The target was a ParB/Sulfiredoxin domain-containing protein from Burkholderiales, possibly represented here by a single domain. Its site combined helices, strands and loops, with exposed hydrophobic side chains bordered by polar and charged ones. The binder was an antibody Fv, numbered sequentially along each chain.

Target sequence: MREERLDPLLVQLVAQGATLEESHRDGRRYTLIAGHQRLPISAVLGVKLEREGHIRPLCRLSSKTLWVASN

Starting design: VH: EVQLVESGGGLVKPGGSLRLSCAASGFTFSDYAMSWVRQTPEKRLEWVATISEDGSDKYFPDSVQGRFTISRDNAKNSLYLQMNSLRAEDTAVYYCARNGLFIPYPFFASWGQGTTVTVSS VL: DIVMTQTPLSLSVTPGQPASISCKSSQSVATFLTLTFLNWYLQKPGQSPQLLIYLNSNRASGVPDRFSGSGSGTDFTLKISRVEAEDVGVYYCLQPSEDPSTFGGGTKVEIK

Predicted starting complex, target first:
């Protein structure tokens, strides 16, 4: 019954200005970006943030979408 | 409830082979990378292998690289570890673990009960 | 490989007293902004390991608030503010982010 709860932490990071890059080239891939730092994350988390309305599209390109906090 | 149940452990002679299985339930198995972690008789924990959600990427430490193979069958909610060229230092309890959601790094929130592998002459 | 060194190897604690466990890494543990990739696990007698603290300072669901994690760089600490009988077991730290993922050697906590 011990579980990590990563989605509130990610919501906090995007609210602080991190962006989420969604790539579609080889399936749905999400990468969290802050300055020069990059952190790949599971599509489960990316899809959940999107579905629950925590992120909105900033820019849509043919192979990727950039997401930012919905605020 | 997340459940992970390992099987296939046993006694094997050095140089032998053994195949471990892990039956998963209580979550969407194909959404998660999966790992094997072992615990030696000295109670040290050691990461052994990781496989990505669709099985396309597989990762191993140098200690088992080339001797162990990891695979999964998402239709059967099953994870496997094929262990070849076994050595005495491979003696351990082998745990199936579900990876966390930061790829590719294991996060091990959920563990099975373990299955015991003994490599002895 | 990052070597994770835990001290002490064992603790014997009077119930209700605090306990502190150190985990030191041979090089800086990976970070992303405020996230520090260091986890703590508890293995109770006869059980498999269970997640206790993730990302240095976050308690897993169901973990009492007497457990706290802190630290940065190479020096990390797990504290139990008031040890209870159910806290008995072996505590492990893990750095999961630098390949290969490595665990500390464990710290056994007992009730005196």
């Amino acid at each position: 019954m011990r579980e990590e709860r990563l989605d509130p932490l990610l919501v906090q990071l995007v609210a602080q200005g991190a962006t989420l890059e969604e790539s579609h080239r080889d399936g749905r891939r999400y990468t969290l970006i802050a300055g020069h730092q990059r952190l790949p994350i599971s599509a489960v988390l990316g899809v959940k943030l999107e579905r629950e309305g925590h992120i909105r599209p900033l820019c849509r390109l043919s192979s990727k979408t950039l997401w930012v906090a919905s605020n | 409830e997340v459940q992970l149940v390992e099987s296939g452990g046993g006694l094997v002679k050095p140089g032998g082979s053994l195949r471990l299985s892990c039956a998963a339930s209580g979550f969407t198995f194909s959404d998660y990378a999966m790992s094997w972690v072992r615990q030696t008789p000295e109670k040290r924990l050691e990461w052994v292998a990781t496989i990505s959600e669709d099985g396309s990427d597989k990762y191993f430490p140098d200690s088992v690289q080339g001797r162990f193979t990891i695979s999964r069958d998402n239709a059967k909610n099953s994870l496997y570890l094929q262990m070849n060229s076994l050595r005495a230092e491979d003696t351990a309890v082998y745990y199936c673990a579900r990876n966390g959601l930061f790829i590719p790094y294991p996060f091990f929130a959920s563990w099975g009960q373990g299955t015991t592998v003994t490599v002895s002459s | 490989d990052i070597v994770m060194t835990q001290t002490p190897l064992s603790l014997s604690v009077t119930p209700g007293q605090p306990a502190s466990i150190s985990c030191k890494s041979s090089q800086s543990v990976a970070t992303f902004l405020t996230l520090t990739f260091l986890n703590w696990y508890l293995q109770k007698p006869g059980q498999s390991p269970q997640l206790l603290i993730y990302l240095n300072s976050n308690r897993a669901s169901g973990v009492p608030d007497r457990f706290s994690g802190s630290g940065s760089g190479t020096d990390f600490t797990l504290k139990i503010s008031r040890v209870e009988a159910e806290d008995v077991g072996v505590y492990y730290c893990l750095q999961p982010s630098e390949d290969p993922s490595t665990f500390g050697g464990g710290t056994k906590v007992e009730i005196k």

At the outset, heavy CDR-H3 lay across target L6, L10 and the stretch from L39 to L45. Light CDR-L1 covered target L13, A34 and Q37, while CDR-L2 and nearby framework met the target's N-terminus. All structures and effects on binding were computed, resting on a predictive model's assessment of the interface rather than on measurement. Each step was compared with the reference, the best design up to that point.

## Step 1: heavy E53H and L101M

With heavy E53H and L101M, predicted affinity fell sharply. Heavy E53 had only grazed target S42, whereas L101 had formed a backbone hydrogen bond with S42 and rested against V44 and L45. The variant could not be placed reliably, leaving its contacts unknown.

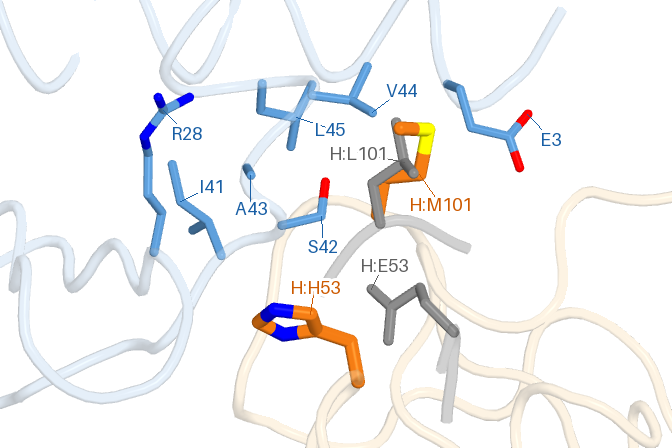
Heavy L101M and E53H near target S42, V44 and L45, with old side chains gray, new ones orange and target residues blue. Here and below, any dashes link polar atoms that lie close in one sampled model; the text follows the consensus of the predictions, so the two can differ.

## Step 2: heavy P104T and light L33M

Heavy P104T with light L33M increased predicted affinity and became the reference. Heavy T104 met target I41, where proline had made no steady contact. Light M33 kept the leucine's contacts with target L13 and A34 and its backbone hydrogen bond to Q37, while reaching Q16 and A18, plausibly because methionine is longer and more flexible. Heavy D57 also gained a salt bridge to target R29, although light L51 left E4.

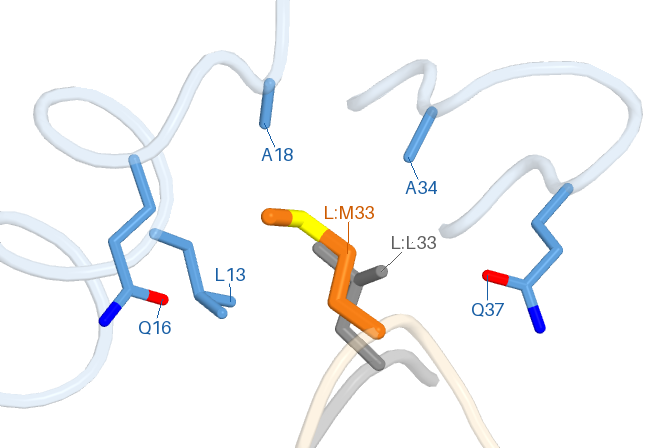
Light L33M among target L13, Q16, A18, A34 and Q37.

## Step 3: heavy Y105R and light F32S

The predicted effect of heavy Y105R and light F32S was strongly negative, and no dependable pose emerged. Heavy Y105 had touched target L39, and light F32 had nestled among L13, L32 to A34 and Q37 to L39. Serine probably could not fill that space, though a charged arginine beside L39 may also have hurt.

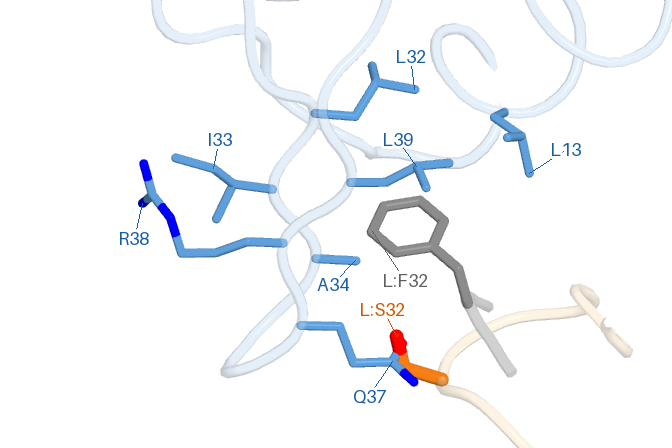
Light F32S, overlaid on the reference pose, with target L13, A34 and L39.

## Step 4: heavy D57L and light Y54E

Heavy D57L combined with light Y54E was computed to be unfavorable. Leucine could not keep the salt bridge to target R29. Light Y54 had hydrogen-bonded to target D7, but glutamate only brushed R5 and L6, perhaps ill-suited to this acidic neighborhood. Heavy L101 also lost its packing against target S42 and V44.

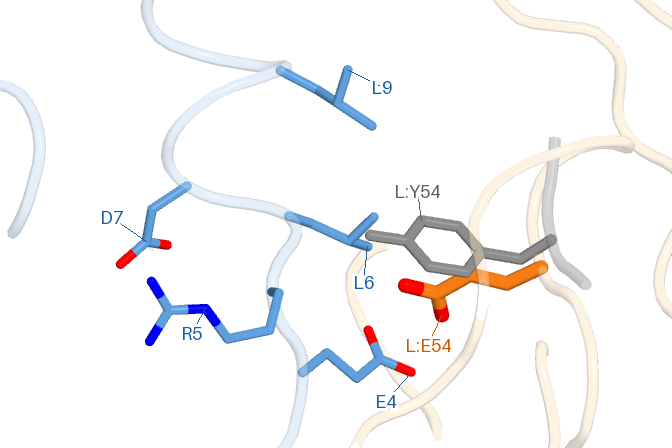
Light Y54E beside target R5, L6 and D7.

## Step 5: heavy Y32F and L101M

The variant carrying heavy Y32F and L101M was expected to be a weaker binder. Heavy position 32 stayed marginal, brushing target E3 instead of E4. Methionine at 101 retained only L45, losing V44 and the backbone bond to S42, which suggested that leucine's shape fitted better. A new contact between heavy T104 and target P40 did not compensate.

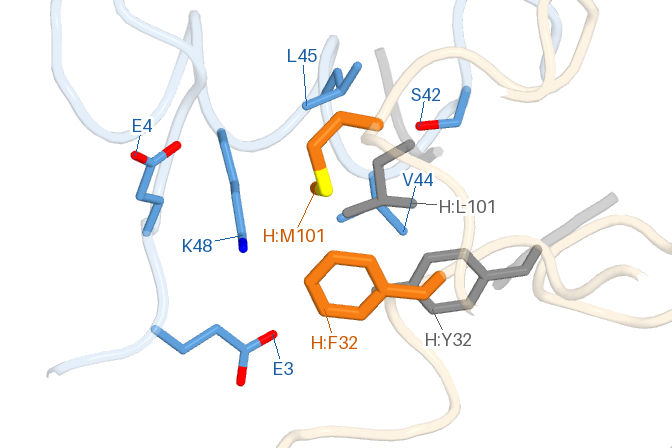
Heavy L101M and Y32F with target E3, E4, S42, V44 and L45.

## Step 6: heavy Y105F and light M33G

Heavy Y105F and light M33G caused a large decrease in predicted affinity, and the model settled on no trustworthy arrangement. Phenylalanine preserved the ring that had met target L39, but glycine removed the entire side chain spanning L13, Q16, A18 and A34. The latter seemed the likelier cause, although it was not tested alone.

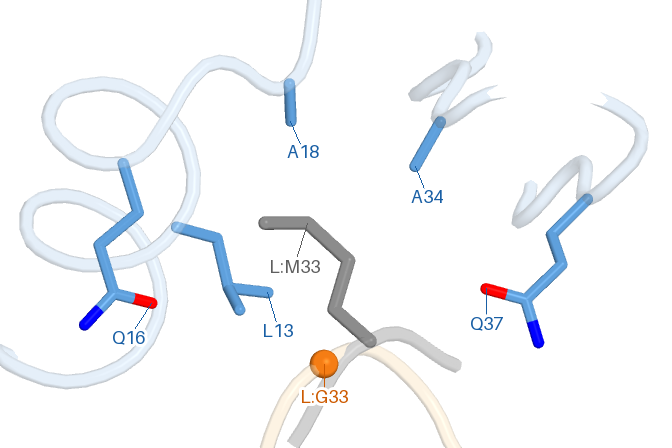
Light M33G, overlaid on the reference pose, with target L13, Q16, A18 and A34.

## Step 7: heavy T104S and light Y54W

Heavy T104S and light Y54W left predicted affinity essentially unchanged, and neither was kept. Heavy position 104 exchanged target I41 for P40, and heavy L101 lost V44. Tryptophan gave up the hydrogen bond to target D7 and only skimmed L9, implying that this bond was dispensable here.

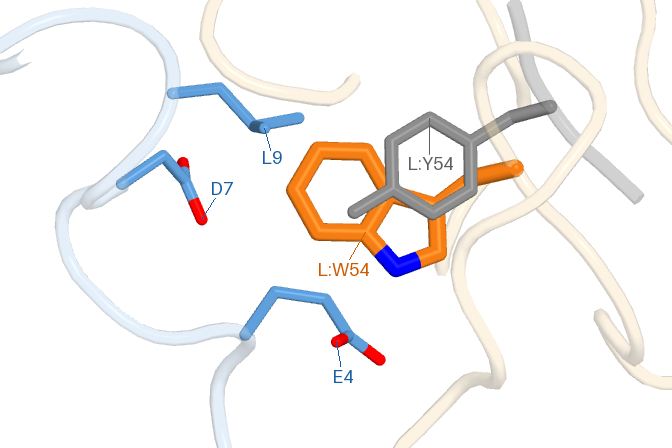
Light Y54W near target E4, D7 and L9.

## Step 8: light F37I and Y54F

Predicted affinity decreased with light F37I and Y54F. Isoleucine scarcely reached target L39, which the F37 ring had contacted. Light F54 lost the bond to target D7 but lay against E4, R5, L6 and L9, and light L51 regained E4. Since step 7 had tolerated losing that bond, poorer packing at L39 was a plausible explanation.

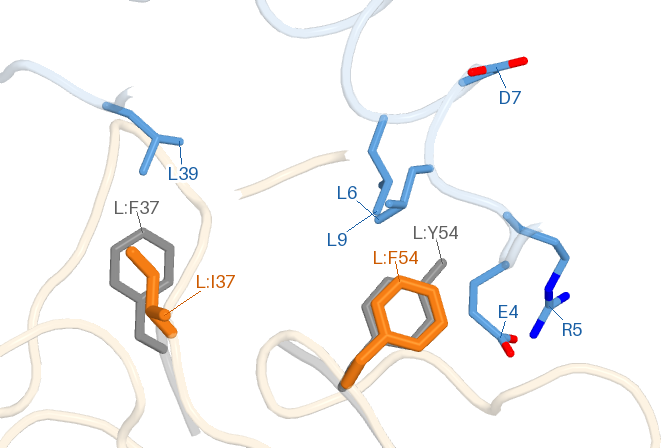
Light Y54F and F37I with target E4 to D7, L9 and L39.

## Step 9: heavy E53D and Y105H

For heavy E53D with Y105H, the predicted effect was positive, and the variant became the reference. The substituted residues' contacts did not explain this: D53 lost a faint contact with target S42, and H105 touched L39 less than tyrosine had. The benefit may have been indirect, as heavy D54 gained a salt bridge to target R29, light S61 bonded to the E3 backbone, and light V63 met R2.

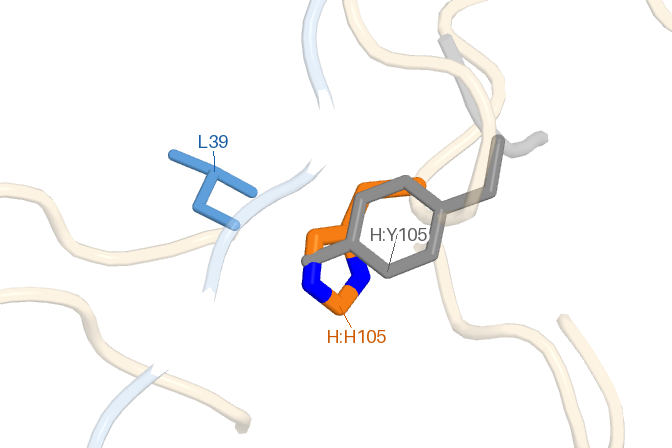
Heavy Y105H beside target L39.

## Step 10: heavy D31S and light L55I

Heavy D31S and light L55I were computed to be about neutral and were not retained. Serine only grazed target S42 and V44, where aspartate had rested against V44. Light position 55 stayed at the fringe of target L6 and L9. Both positions appeared peripheral.

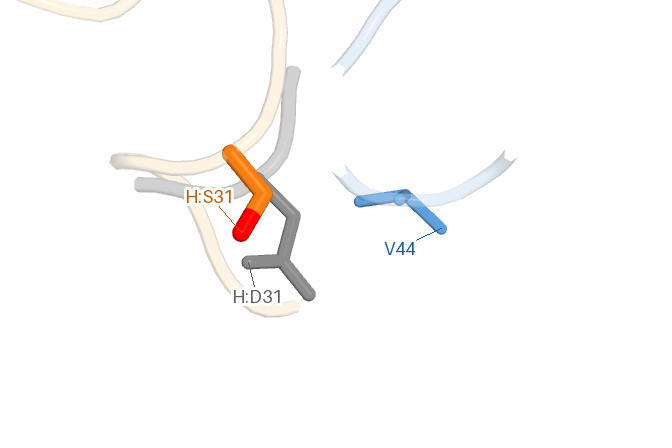
Heavy D31S beside target V44.

## Step 11: heavy I103L and light Y54E

Predicted affinity fell with heavy I103L and light Y54E. Heavy position 103 lost target I41 and merely brushed P40. In this reference, light Y54 had lain along target E4 to L6 and bonded to the R5 backbone; glutamate instead sat near D7, where like charges would repel. The pose shifted, breaking heavy R98's salt bridge to target E3 and the contacts of heavy V2 with M1 and F102 with L6.

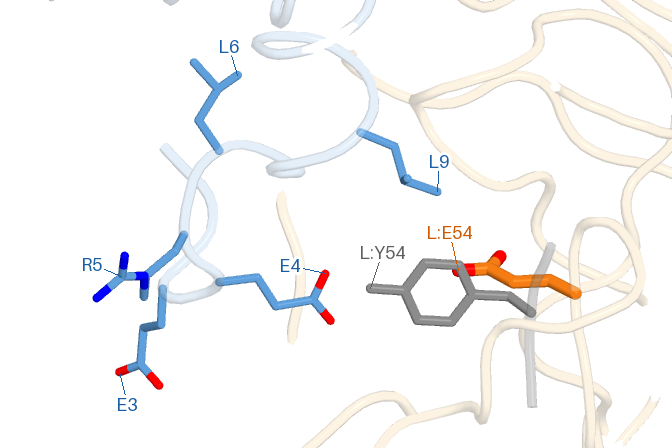
Light Y54E near target E4, R5 and L6.

## Step 12: heavy P106N and light F37H

Heavy P106N and light F37H raised predicted affinity and were carried into the reference. Heavy position 106 made no steady contact before or after, and histidine kept a ring against target L39. The pose shifted, however: heavy F102 left target L6 and L39 and gained D7, L9 and L13, while heavy V2 lost M1. Removing proline may have let CDR-H3 settle differently, but neither substitution was isolated.

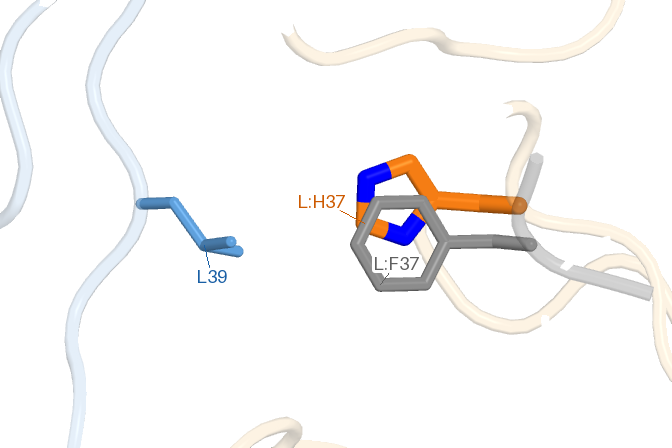
Light F37H beside target L39.

## Step 13: heavy D31N and light T31I

Heavy D31N with light T31I was expected to be a much weaker binder. Heavy N31 still contacted target V44. Light T31 had hydrogen-bonded to target Q37 through both backbone and side chain, whereas isoleucine, lacking a hydroxyl, made only glancing contact. Light L35 also lost target L9. Given the tolerance at heavy 31 in step 10, the lost bonds probably mattered most.

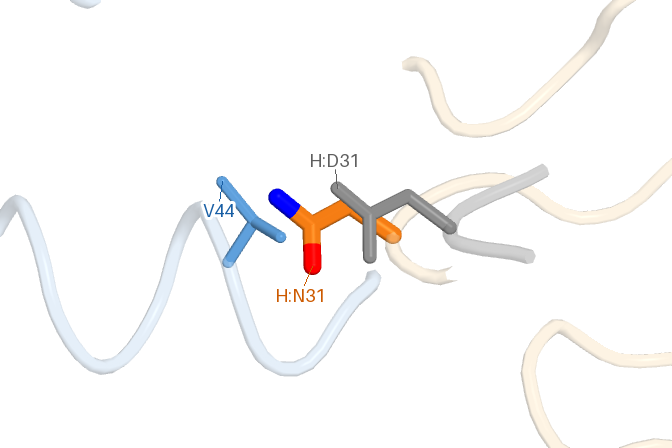
Heavy D31N beside target V44.

## Step 14: heavy L101I and light M33F

Heavy L101I and light M33F were computed to be highly unfavorable, and the binding pose became uncertain. Heavy L101 had contacted target E3, S42, V44 and L45, and light M33 had spanned L13, Q16, A18 and A34. Both replacements were hydrophobic, so shape, whether branching nearer the backbone or a rigid ring, may have been the problem.

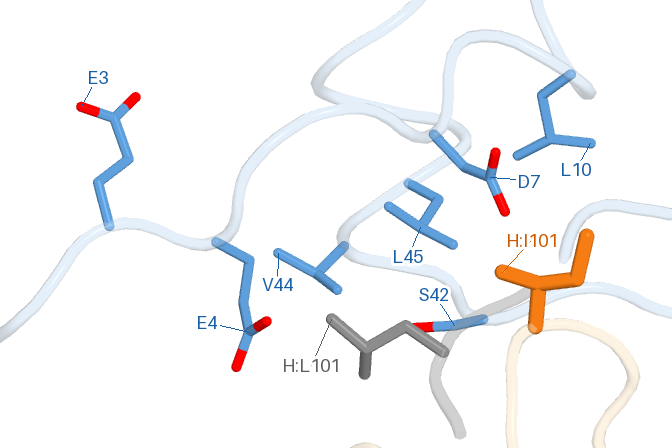
Heavy L101I among target E3, S42, V44 and L45.

## Step 15: heavy F102R and light T31V

Predicted affinity dropped steeply with heavy F102R and light T31V, and no reliable complex was obtained. Heavy F102 had lain against target D7, L9, L10 and L13, a mostly hydrophobic surface likely to disfavor arginine. Valine kept threonine's shape but removed the hydroxyl available to target Q37. Either loss could have been responsible.

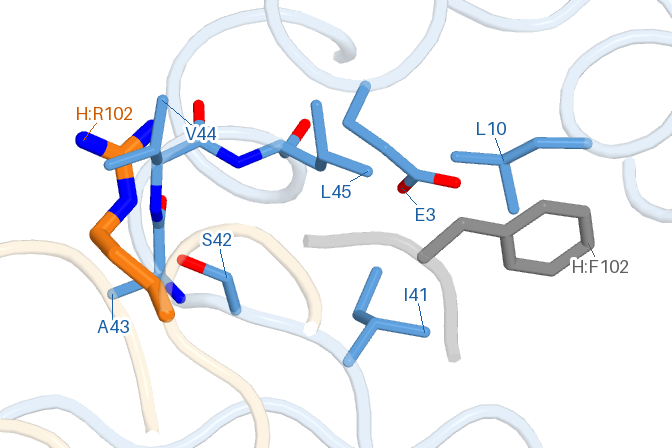
Heavy F102R, overlaid on the reference pose, near target L10, I41 and L45.

## Step 16: heavy T104P and light M33L

Heavy T104P and light M33L, reversing step 2, had a strongly negative predicted effect. Proline kept target I41 but lost S42. Leucine kept A34 and the backbone bond to Q37 but lost L13, Q16 and A18. This supported the pair's value without separating their contributions.

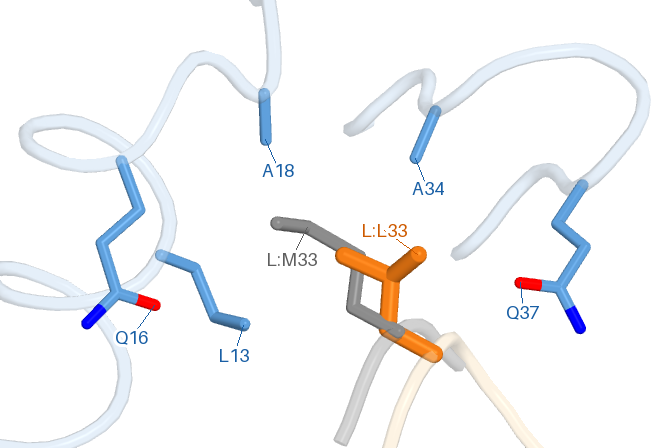
Light M33L among target L13, Q16, A18, A34 and Q37.

## The final design

The best design was that of step 12, carrying heavy E53D, P104T, Y105H and P106N with light L33M and F37H. Its interface was modelled with confidence, and its predicted affinity was far above that of the start.

Final design: VH: EVQLVESGGGLVKPGGSLRLSCAASGFTFSDYAMSWVRQTPEKRLEWVATISDDGSDKYFPDSVQGRFTISRDNAKNSLYLQMNSLRAEDTAVYYCARNGLFITHNFFASWGQGTTVTVSS VL: DIVMTQTPLSLSVTPGQPASISCKSSQSVATFMTLTHLNWYLQKPGQSPQLLIYLNSNRASGVPDRFSGSGSGTDFTLKISRVEAEDVGVYYCLQPSEDPSTFGGGTKVEIK

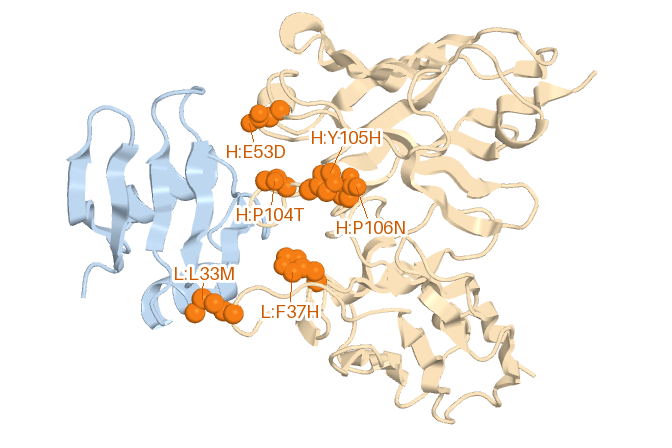
The final complex, with the target pale blue, the binder pale orange and side chains differing from the start as orange spheres.

## What the predictions favored

Because substitutions came in pairs, these preferences remained inferences. In CDR-L1, the predictions favored a hydroxyl at light 31 for target Q37, phenylalanine at light 32 among L13 and L32 to L39, methionine at light 33 reaching Q16 and A18, and a ring such as histidine at light 37 against L39.

In CDR-H3, they favored leucine at heavy 101 against target S42, V44 and L45, phenylalanine at 102 on the leucine-rich helix, isoleucine at 103 near L39, and a small polar residue at 104 beside I41. Acidic CDR-H2 residues, notably heavy D57, complemented target R29, and tyrosine or tryptophan suited light 54.

The changes to avoid, by these predictions, were shrinking light 32 or 33, reshaping heavy 101, removing the hydroxyl at light 31, charging heavy 102, and placing an acid at light 54 beside target D7.